# A helical minibinder against a Corallococcus RelE/ParE family toxin

The starting design is a 69-residue minibinder that lays two helices against a largely helical face of its target, a type II toxin-antitoxin system RelE/ParE family toxin from Corallococcus. All structures and binding effects here are computed, not measured.

Target sequence: MPIQLHPAATSEIEEVSDWYEDQRQGAGDLLDAAVLRALTDIEEHPDRWPLWPGIRHTPPIRRFLLQDHPFAIPYLIRDESVVVLAFAHLRRRPGYWLPRAHSSR

Starting design: MSELEAQRIVWFRDKVKKIYERNGGKLDEELLKRIEKLFEEYAKFMSEEGREKLEKAQKEVIEELKKLQ

In silico complex, binder last:
């Protein structure tokens, strides 16, 4: 199923990658690899991942949790496409990305 | 080619430029090896068309950086 990234999600990925690289050379590369794998998993199996707990939305918002980094990817399925809403640090308020479900900008 | 593959190519070009800047603007052997390793990571899960376009992007960005030396 094709994936569309909200521009804000793209920016968050880039900012987090830069932050890891600032901490240690090569750490950004590890983050990037985890993101690339996560997006591939979502693209291949868009309905396999759990709903985001405590978030009521139509269409349903799902949570892909990265294994080795404290981030999650909230996404939904609309018009036969995956829409990735964010690259969200687990310490941030859940659902801060909800307005993005109604905006392509 | 898919939108995700196109985005991965954009990310690859940007990443190569960023690590070049962090390397003090030097395109040395160590950086070239790192770029090859990045290419392998970004090429994972890409279609044949996507991989060919990524290879072209790698050659183009390296050529651009060589002009800055």
């Amino acid at each position: 199923m094709p994936i569309q990234l909200h521009p804000a999600a793209t920016s968050e990925i880039e900012e987090v990658s830069d932050w890891y690289e600032d901490q240690r050379q090569g750490a950004g590369d590890l983050l990037d690899a985890a993101v690339l794998r996560a997006l591939t998993d979502i693209e291949e199996h868009p309905d396999r991942w759990p709903l985001w707990p405590g978030i009521r939305h139509t269409p349903p918002i799902r949570r892909f949790l990265l294994q080795d980094h404290p981030f999650a990817i909230p996404y939904l399925i609309r018009d036969e496409s995956v829409v990735v809403l964010a690259f969200a640090h687990l310490r941030r308020r859940p659902g801060y990305w909800l307005p993005r479900a109604h905006s392509s900008r | 080619m898919s939108e995700l593959e196109a985005q991965r190519i954009v990310w690859f070009r940007d990443k190569v430029k960023k690590i070049y800047e962090r390397n003090g603007g030097k395109l040395d052997e160590e950086l070239l090896k790192r770029i090859e390793k990045l290419f392998e990571e970004y090429a994972k899960f890409m279609s044949e068309e996507g991989r060919e376009k990524l290879e072209k992007a790698q050659k183009e960005v390296i050529e651009e950086l060589k002009k800055l030396q």

On the binder's first helix, Trp11 sits among target Leu5, Thr10, Ile13, Glu14, Leu36 and Leu39. Binder Lys15, Lys18 and Arg22, with Arg34 from the second helix, form salt bridges to an acidic patch of target Asp18, Glu21, Asp22, Asp29 and Asp32. Below, residues are the binder's unless marked as the target's.

## Variant 1: Lys18Ser

I'd call Lys18Ser a predicted loser for binding the target. Lys18 lies against target Asp18 and pairs with its charge, whereas the short, neutral serine hardly reaches it. The lost salt bridge is the likely cost.

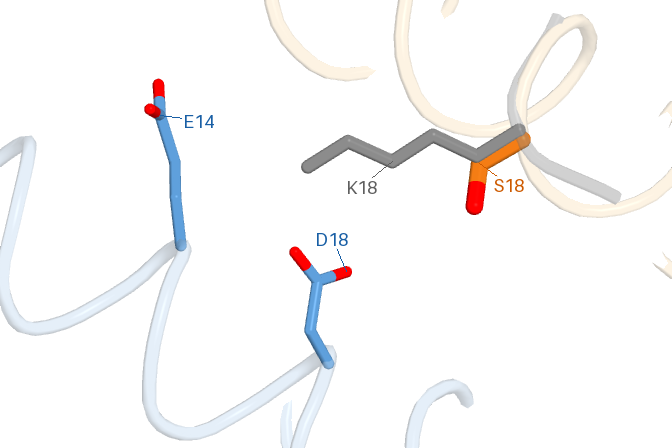
Lys18Ser beside target Glu14 and Asp18, with the old side chain gray, the new one orange and target residues blue. The close-ups each come from a single predicted structure, whose polar contacts are dashed; some don't hold up in repeat predictions, and the text doesn't count them.

## Variant 2: Leu38Val

The modelled interface after Leu38Val is plausibly more stable. Leucine on the second helix presses against target Asp29, while valine only grazes it, perhaps relieving nonpolar crowding of a carboxylate that Lys15 and Arg34 both engage. Although Trp11 loses packing with target Glu14, and Lys18 with target Asp18, this variant becomes the current lead.

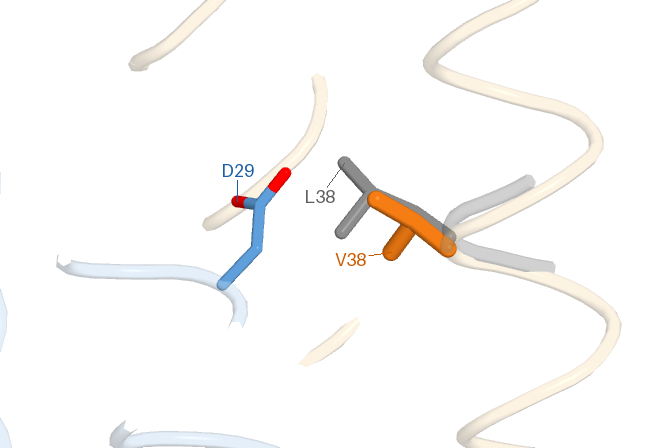
Leu38Val beside target Asp29.

## Variant 3: Val38Phe and Tyr42Thr

With Val38Phe and Tyr42Thr, the binder's predicted hold is looser. Phenylalanine reaches target Asp32 and Leu36, but threonine gives up most of tyrosine's contact with that leucine. First-helix contacts also shift, and either mutation could be responsible.

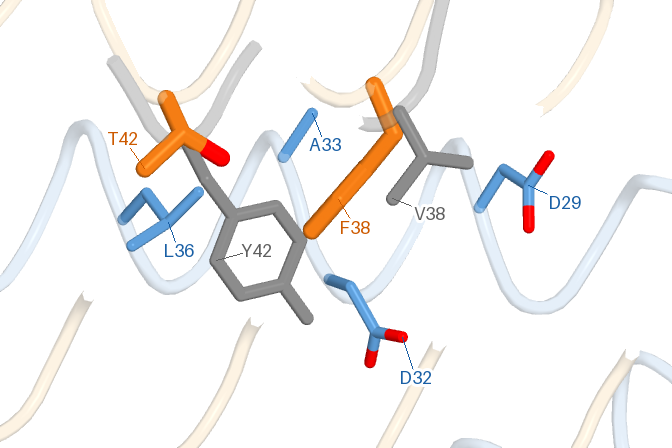
Val38Phe and Tyr42Thr with target Asp29, Asp32, Ala33 and Leu36.

## Variant 4: Lys44Glu

Lys44Glu renders the binder neither more nor less potent in predicted binding. On the second helix, a like-charge approach to target Arg37 becomes a salt bridge. Losses elsewhere, including Trp11's packing with target Thr10 and Ile13, may offset that gain. The current lead keeps Lys44.

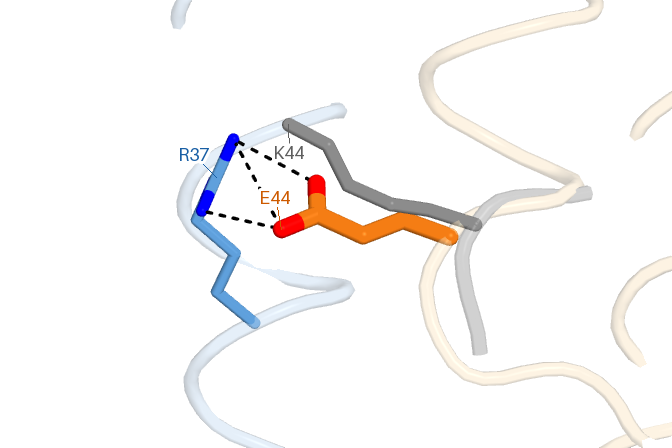
Lys44Glu beside target Arg37.

## Variant 5: Lys15Ile and Arg22Met

Here's what Lys15Ile and Arg22Met do together: they sharply lower predicted affinity. Lys15 bridges target Asp29 and Asp32, and Arg22 pairs with target Asp22. Nonpolar replacements cannot make these bridges, a plausible cause, but the variant has no reliable pose from which to read new contacts.

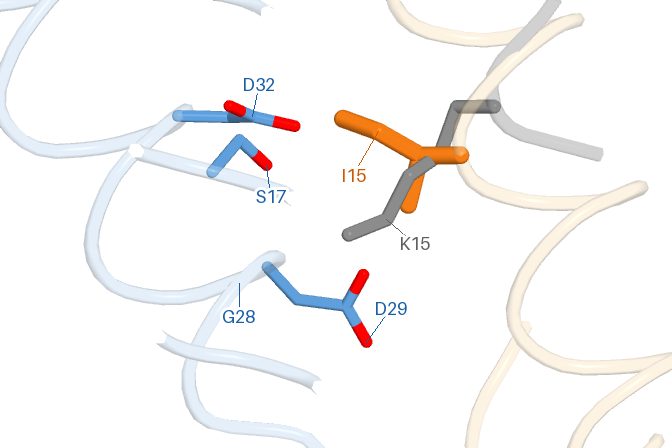
Lys15Ile with target Ser17, Gly28, Asp29 and Asp32.

## Variant 6: Arg34His

I'd call Arg34His a heavy loser for predicted binding. Salt bridges to target Glu21 and Asp29 give way to a hydrogen bond with the latter. Histidine is shorter and mostly uncharged, which may leave the acidic patch less well matched in this design.

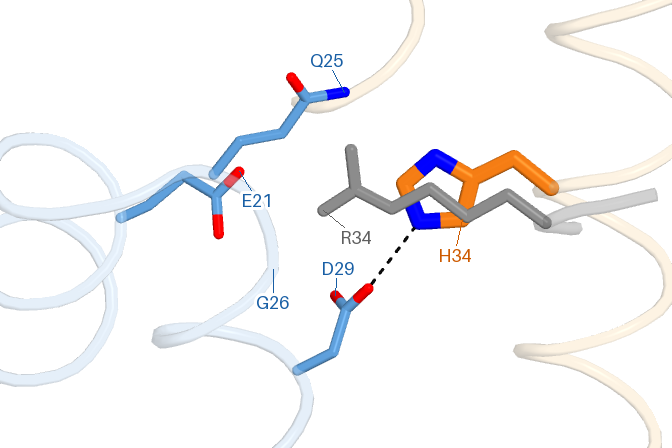
Arg34His with target Glu21, Gln25, Gly26 and Asp29.

## Variant 7: Gln7Asn and Tyr42Ile

After Gln7Asn and Tyr42Ile, the modelled interface is plausibly much less stable. Position 7 loses its faint contact with target Leu5, while isoleucine still meets target Leu36. Leu4 and Trp11 also part from target Leu39 and Leu5, respectively, suggesting a less well seated first helix. Neither mutation can be singled out.

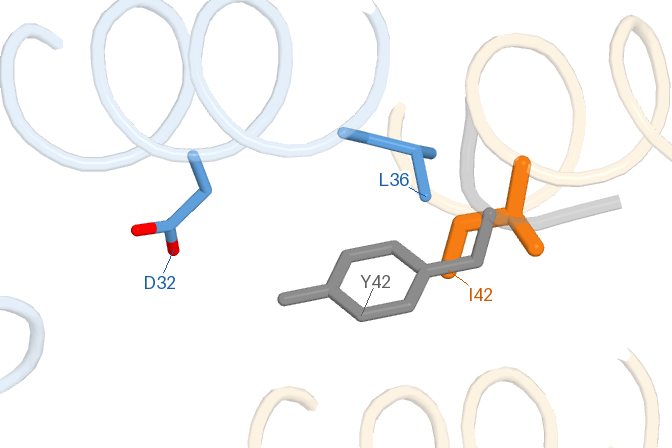
Tyr42Ile beside target Asp32 and Leu36.

## Variant 8: Arg22Tyr

Arg22Tyr is predicted to render the binder far less potent at binding. Tyrosine preserves packing against target Glu21 but loses the salt bridge to target Asp22, suggesting that bulk cannot replace charge here. Trp11 also loses contact with target Thr10 and Ile13.

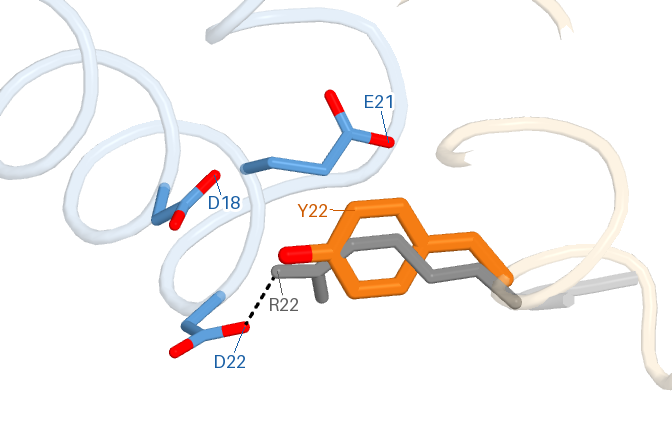
Arg22Tyr with target Asp18, Glu21 and Asp22.

## Variant 9: Arg22Gln and Phe45Trp

Together, Arg22Gln and Phe45Trp greatly lower computed affinity. Glutamine only brushes target Asp18 and Glu21, and the bridge to target Asp22 is gone. On the second helix, tryptophan keeps phenylalanine's contact with target Arg37 but not Thr40. Lost charge is again a suspect, though not isolated.

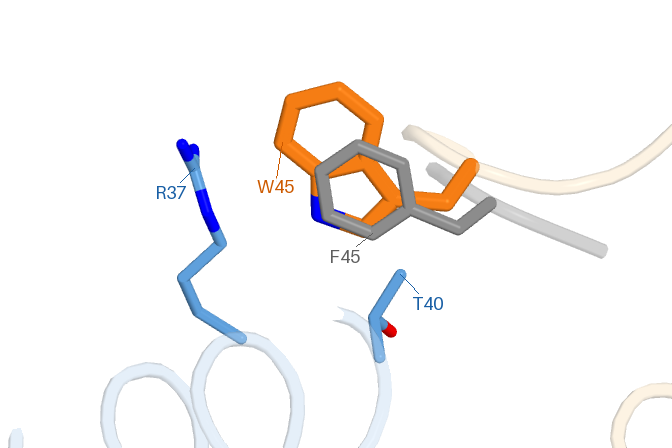
Phe45Trp beside target Arg37 and Thr40.

## Variant 10: Lys15Arg and Glu41Gln

I'd call Lys15Arg with Glu41Gln a loser for expected binding. Arginine retains the bridges to target Asp29 and Asp32 and adds contacts with target Ser17 and Gly28. Glutamine, on the second helix, stays against target Ala33 and adds a hydrogen bond to the backbone of target Asp29. Leu4 leaves target Glu43, but the mostly richer contacts do not explain the decline.

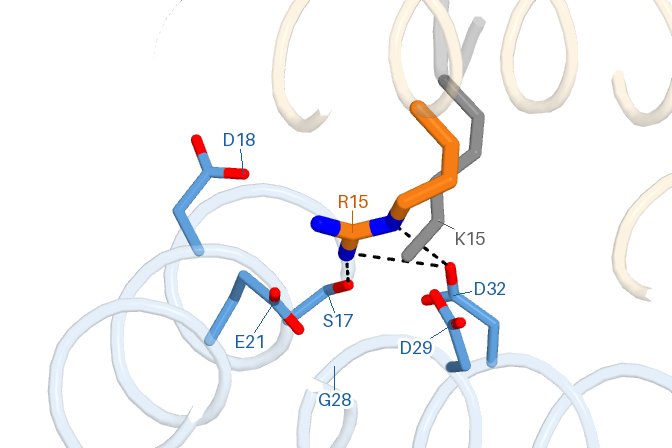
Lys15Arg with target Ser17, Gly28, Asp29 and Asp32.

## Variant 11: Glu3Tyr

The computed interface after Glu3Tyr is plausibly less stable. Near the start of the first helix, glutamate skims target Ile3 and Gln4, whereas tyrosine rests against that isoleucine. Trp11 loses contact with target Ile13, but it also does so in the neutral Lys44Glu variant, so the cause is unclear.

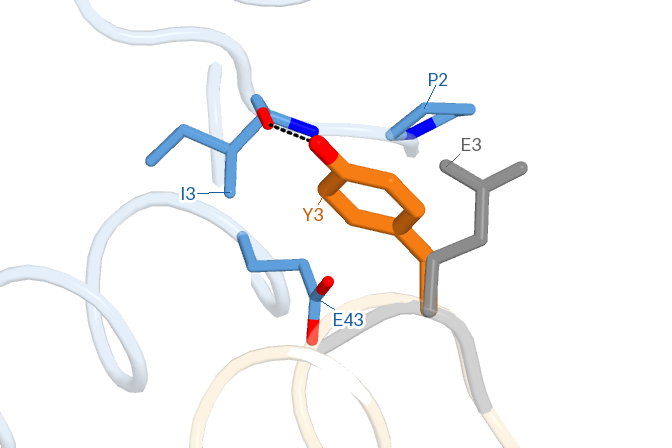
Glu3Tyr with target Pro2, Ile3 and Glu43, the old binder overlaid on the new pose.

## Variant 12: Trp11Phe

With Trp11Phe, the predicted hold on the target is far looser. In the current lead, tryptophan spans target Leu5, Thr10, Ile13 and Leu39, while phenylalanine keeps only the first of these. The smaller ring probably cannot fill this mostly nonpolar site.

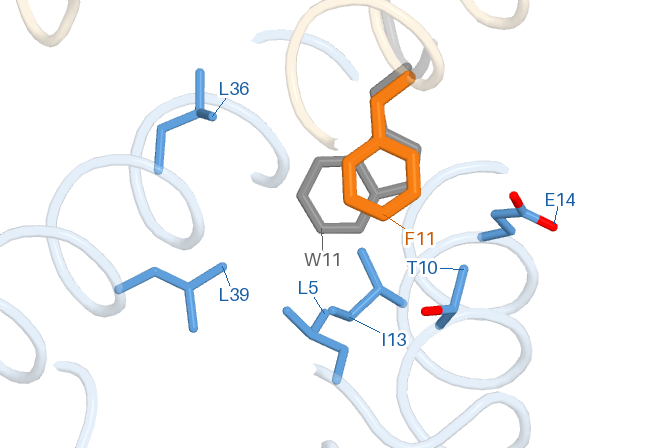
Trp11Phe among target Leu5, Thr10, Ile13, Glu14, Leu36 and Leu39.

## Variant 13: Leu4Lys

Leu4Lys leaves predicted binding potency about the same. This first-helix position keeps its contact with target Glu43 and trades packing on target Leu39 for a salt bridge to target Glu44. Gln7 and Arg8 gain polar contacts, while Arg8 loses a hydrogen bond and Trp11 some packing, so the effects may cancel. The mutation is not carried forward.

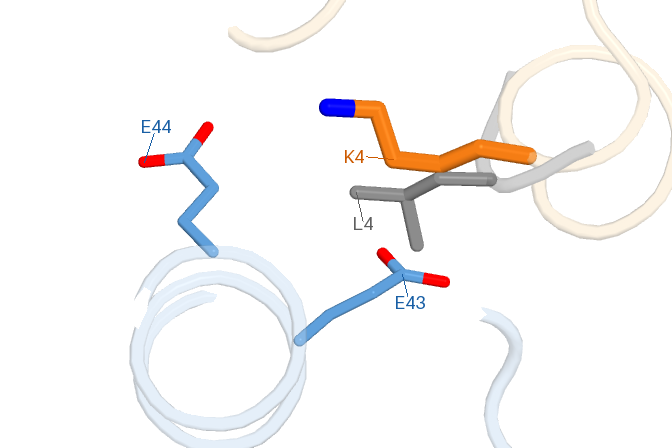
Leu4Lys with target Glu43 and Glu44, the old binder overlaid on the new pose.

## Variant 14: Gln7Arg

Here's what Gln7Arg does to this binder: it greatly lowers predicted affinity. A glancing contact with target Leu5 gives way to a hydrogen bond with the backbone of target Ile3. Arg8 loses its bond to the backbone of target Leu36, and Trp11 its packing with target Thr10 and Ile13. Both neutral variants above share those losses, so the size of the drop is unexplained.

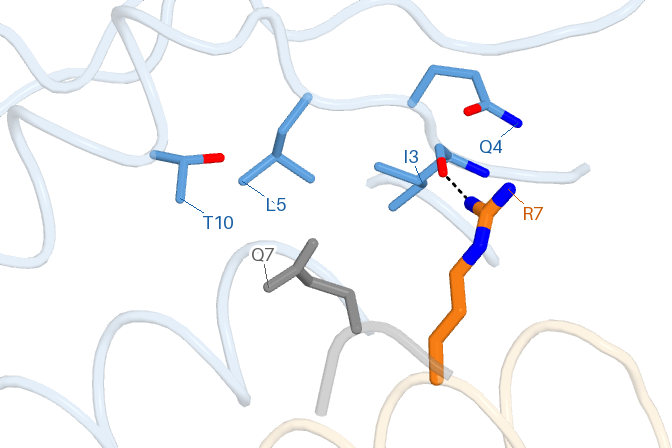
Gln7Arg with target Ile3, Gln4, Leu5 and Thr10.

## Variant 15: Glu3Pro and Trp11Phe

I'd call Glu3Pro with Trp11Phe a predicted loser by a wide margin. Proline loses glutamate's light contacts, and phenylalanine retains only target Thr10 from tryptophan's site. Proline may disturb the helix, but Trp11Phe alone already gives a large decline.

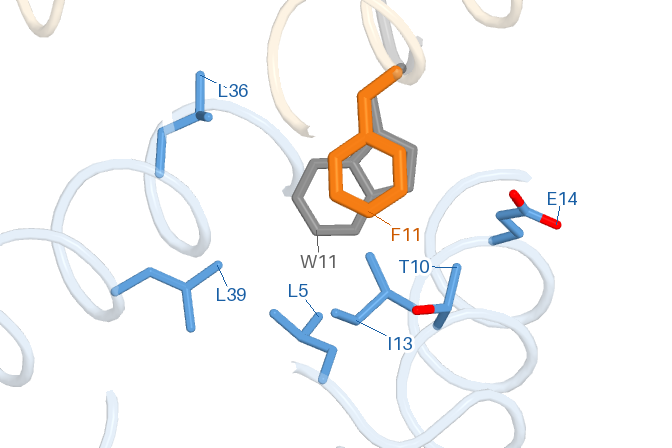
Trp11Phe with target Leu5, Thr10, Ile13, Glu14, Leu36 and Leu39.

## Variant 16: Arg8Met and Ile19Leu

The modelled interface after Arg8Met and Ile19Leu, both on the first helix, is plausibly more stable. Methionine gives up arginine's hydrogen bonds to target Thr40 and the backbone of target Leu36 but still lies against that leucine, where a nonpolar chain may fit better. Trp11 gains packing with target Glu14, and Phe45 with target Leu36. Position 19 has no lasting target contact either way, yet could act through the binder's fold, so credit cannot be assigned. Both mutations join Leu38Val in the current lead.

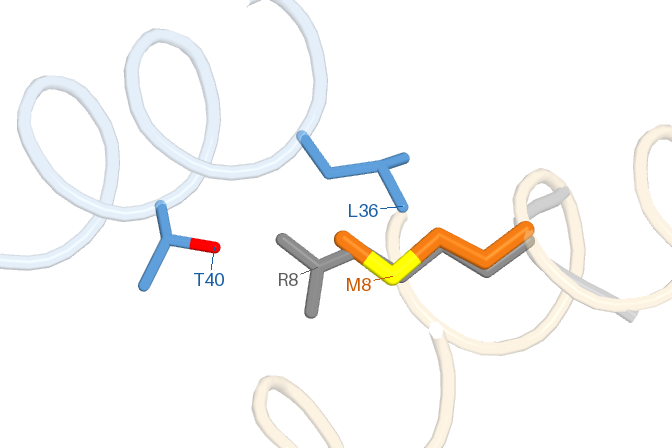
Arg8Met beside target Leu36 and Thr40.

## Variant 17: Arg34His

With Arg34His on the new current lead, the predicted hold is neither tighter nor looser. As in variant 6, bridges to target Glu21 and Asp29 become a hydrogen bond to the latter. The cost apparently depends on the rest of the binder, in a way these contacts do not reveal. Arg34 stays.

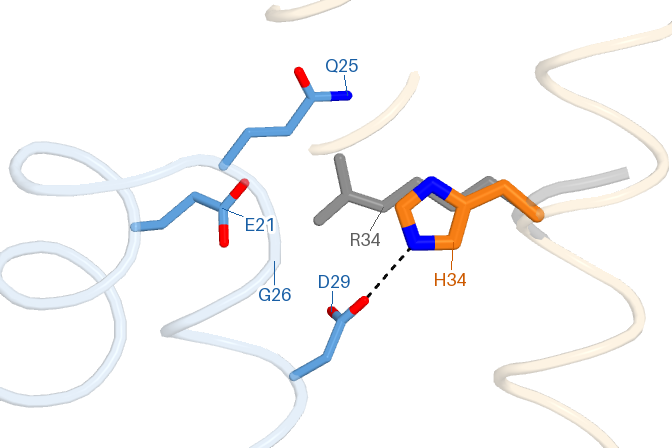
Arg34His beside target Glu21, Gln25, Gly26 and Asp29.

## Variant 18: Arg22Tyr and Glu41Ala

Arg22Tyr and Glu41Ala are predicted to render the binder less potent at binding. Tyrosine again keeps contact with target Glu21 without bridging to target Asp22, and alanine loses glutamate's contact with target Ala33. Either loss could contribute.

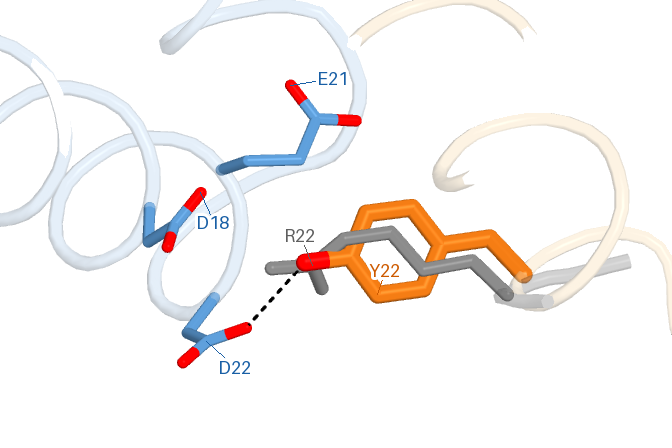
Arg22Tyr beside target Asp18, Glu21 and Asp22.

## The final design: Arg8Met, Ile19Leu and Leu38Val

The best design overall is variant 16, predicted to bind far better than the start, with a confidently modelled interface.

Final sequence: MSELEAQMIVWFRDKVKKLYERNGGKLDEELLKRIEKVFEEYAKFMSEEGREKLEKAQKEVIEELKKLQ

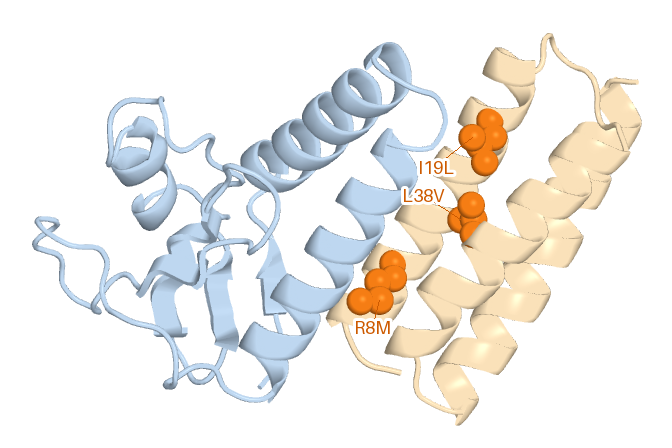
The final complex, with the target pale blue, the binder pale orange and the side chains of Arg8Met, Ile19Leu and Leu38Val as orange spheres.

## What this target wants from a binder

The predictions favor a large aromatic anchor at binder position 11, where tryptophan covers the site around target Leu5, Ile13 and Leu39 and hydrogen-bonds to target Glu14. Around it, they favor nonpolar packing on target Leu36, supplied by Tyr42, Phe45 and Met8, the last tested only alongside Leu19. At position 38, near target Asp29, valine does better than leucine.

Across the acidic patch, the predictions favor long, positive side chains. Single mutations support Lys18 and Arg22, the evidence for Lys15 comes only from paired mutations, and Arg34 matters in one background but not another.

They argue against shrinking Trp11, removing those charges, or placing tyrosine at position 3 or arginine at position 7. An added contact is not enough reason to keep a mutation: new salt bridges from positions 4 and 44 leave predicted affinity about where it was.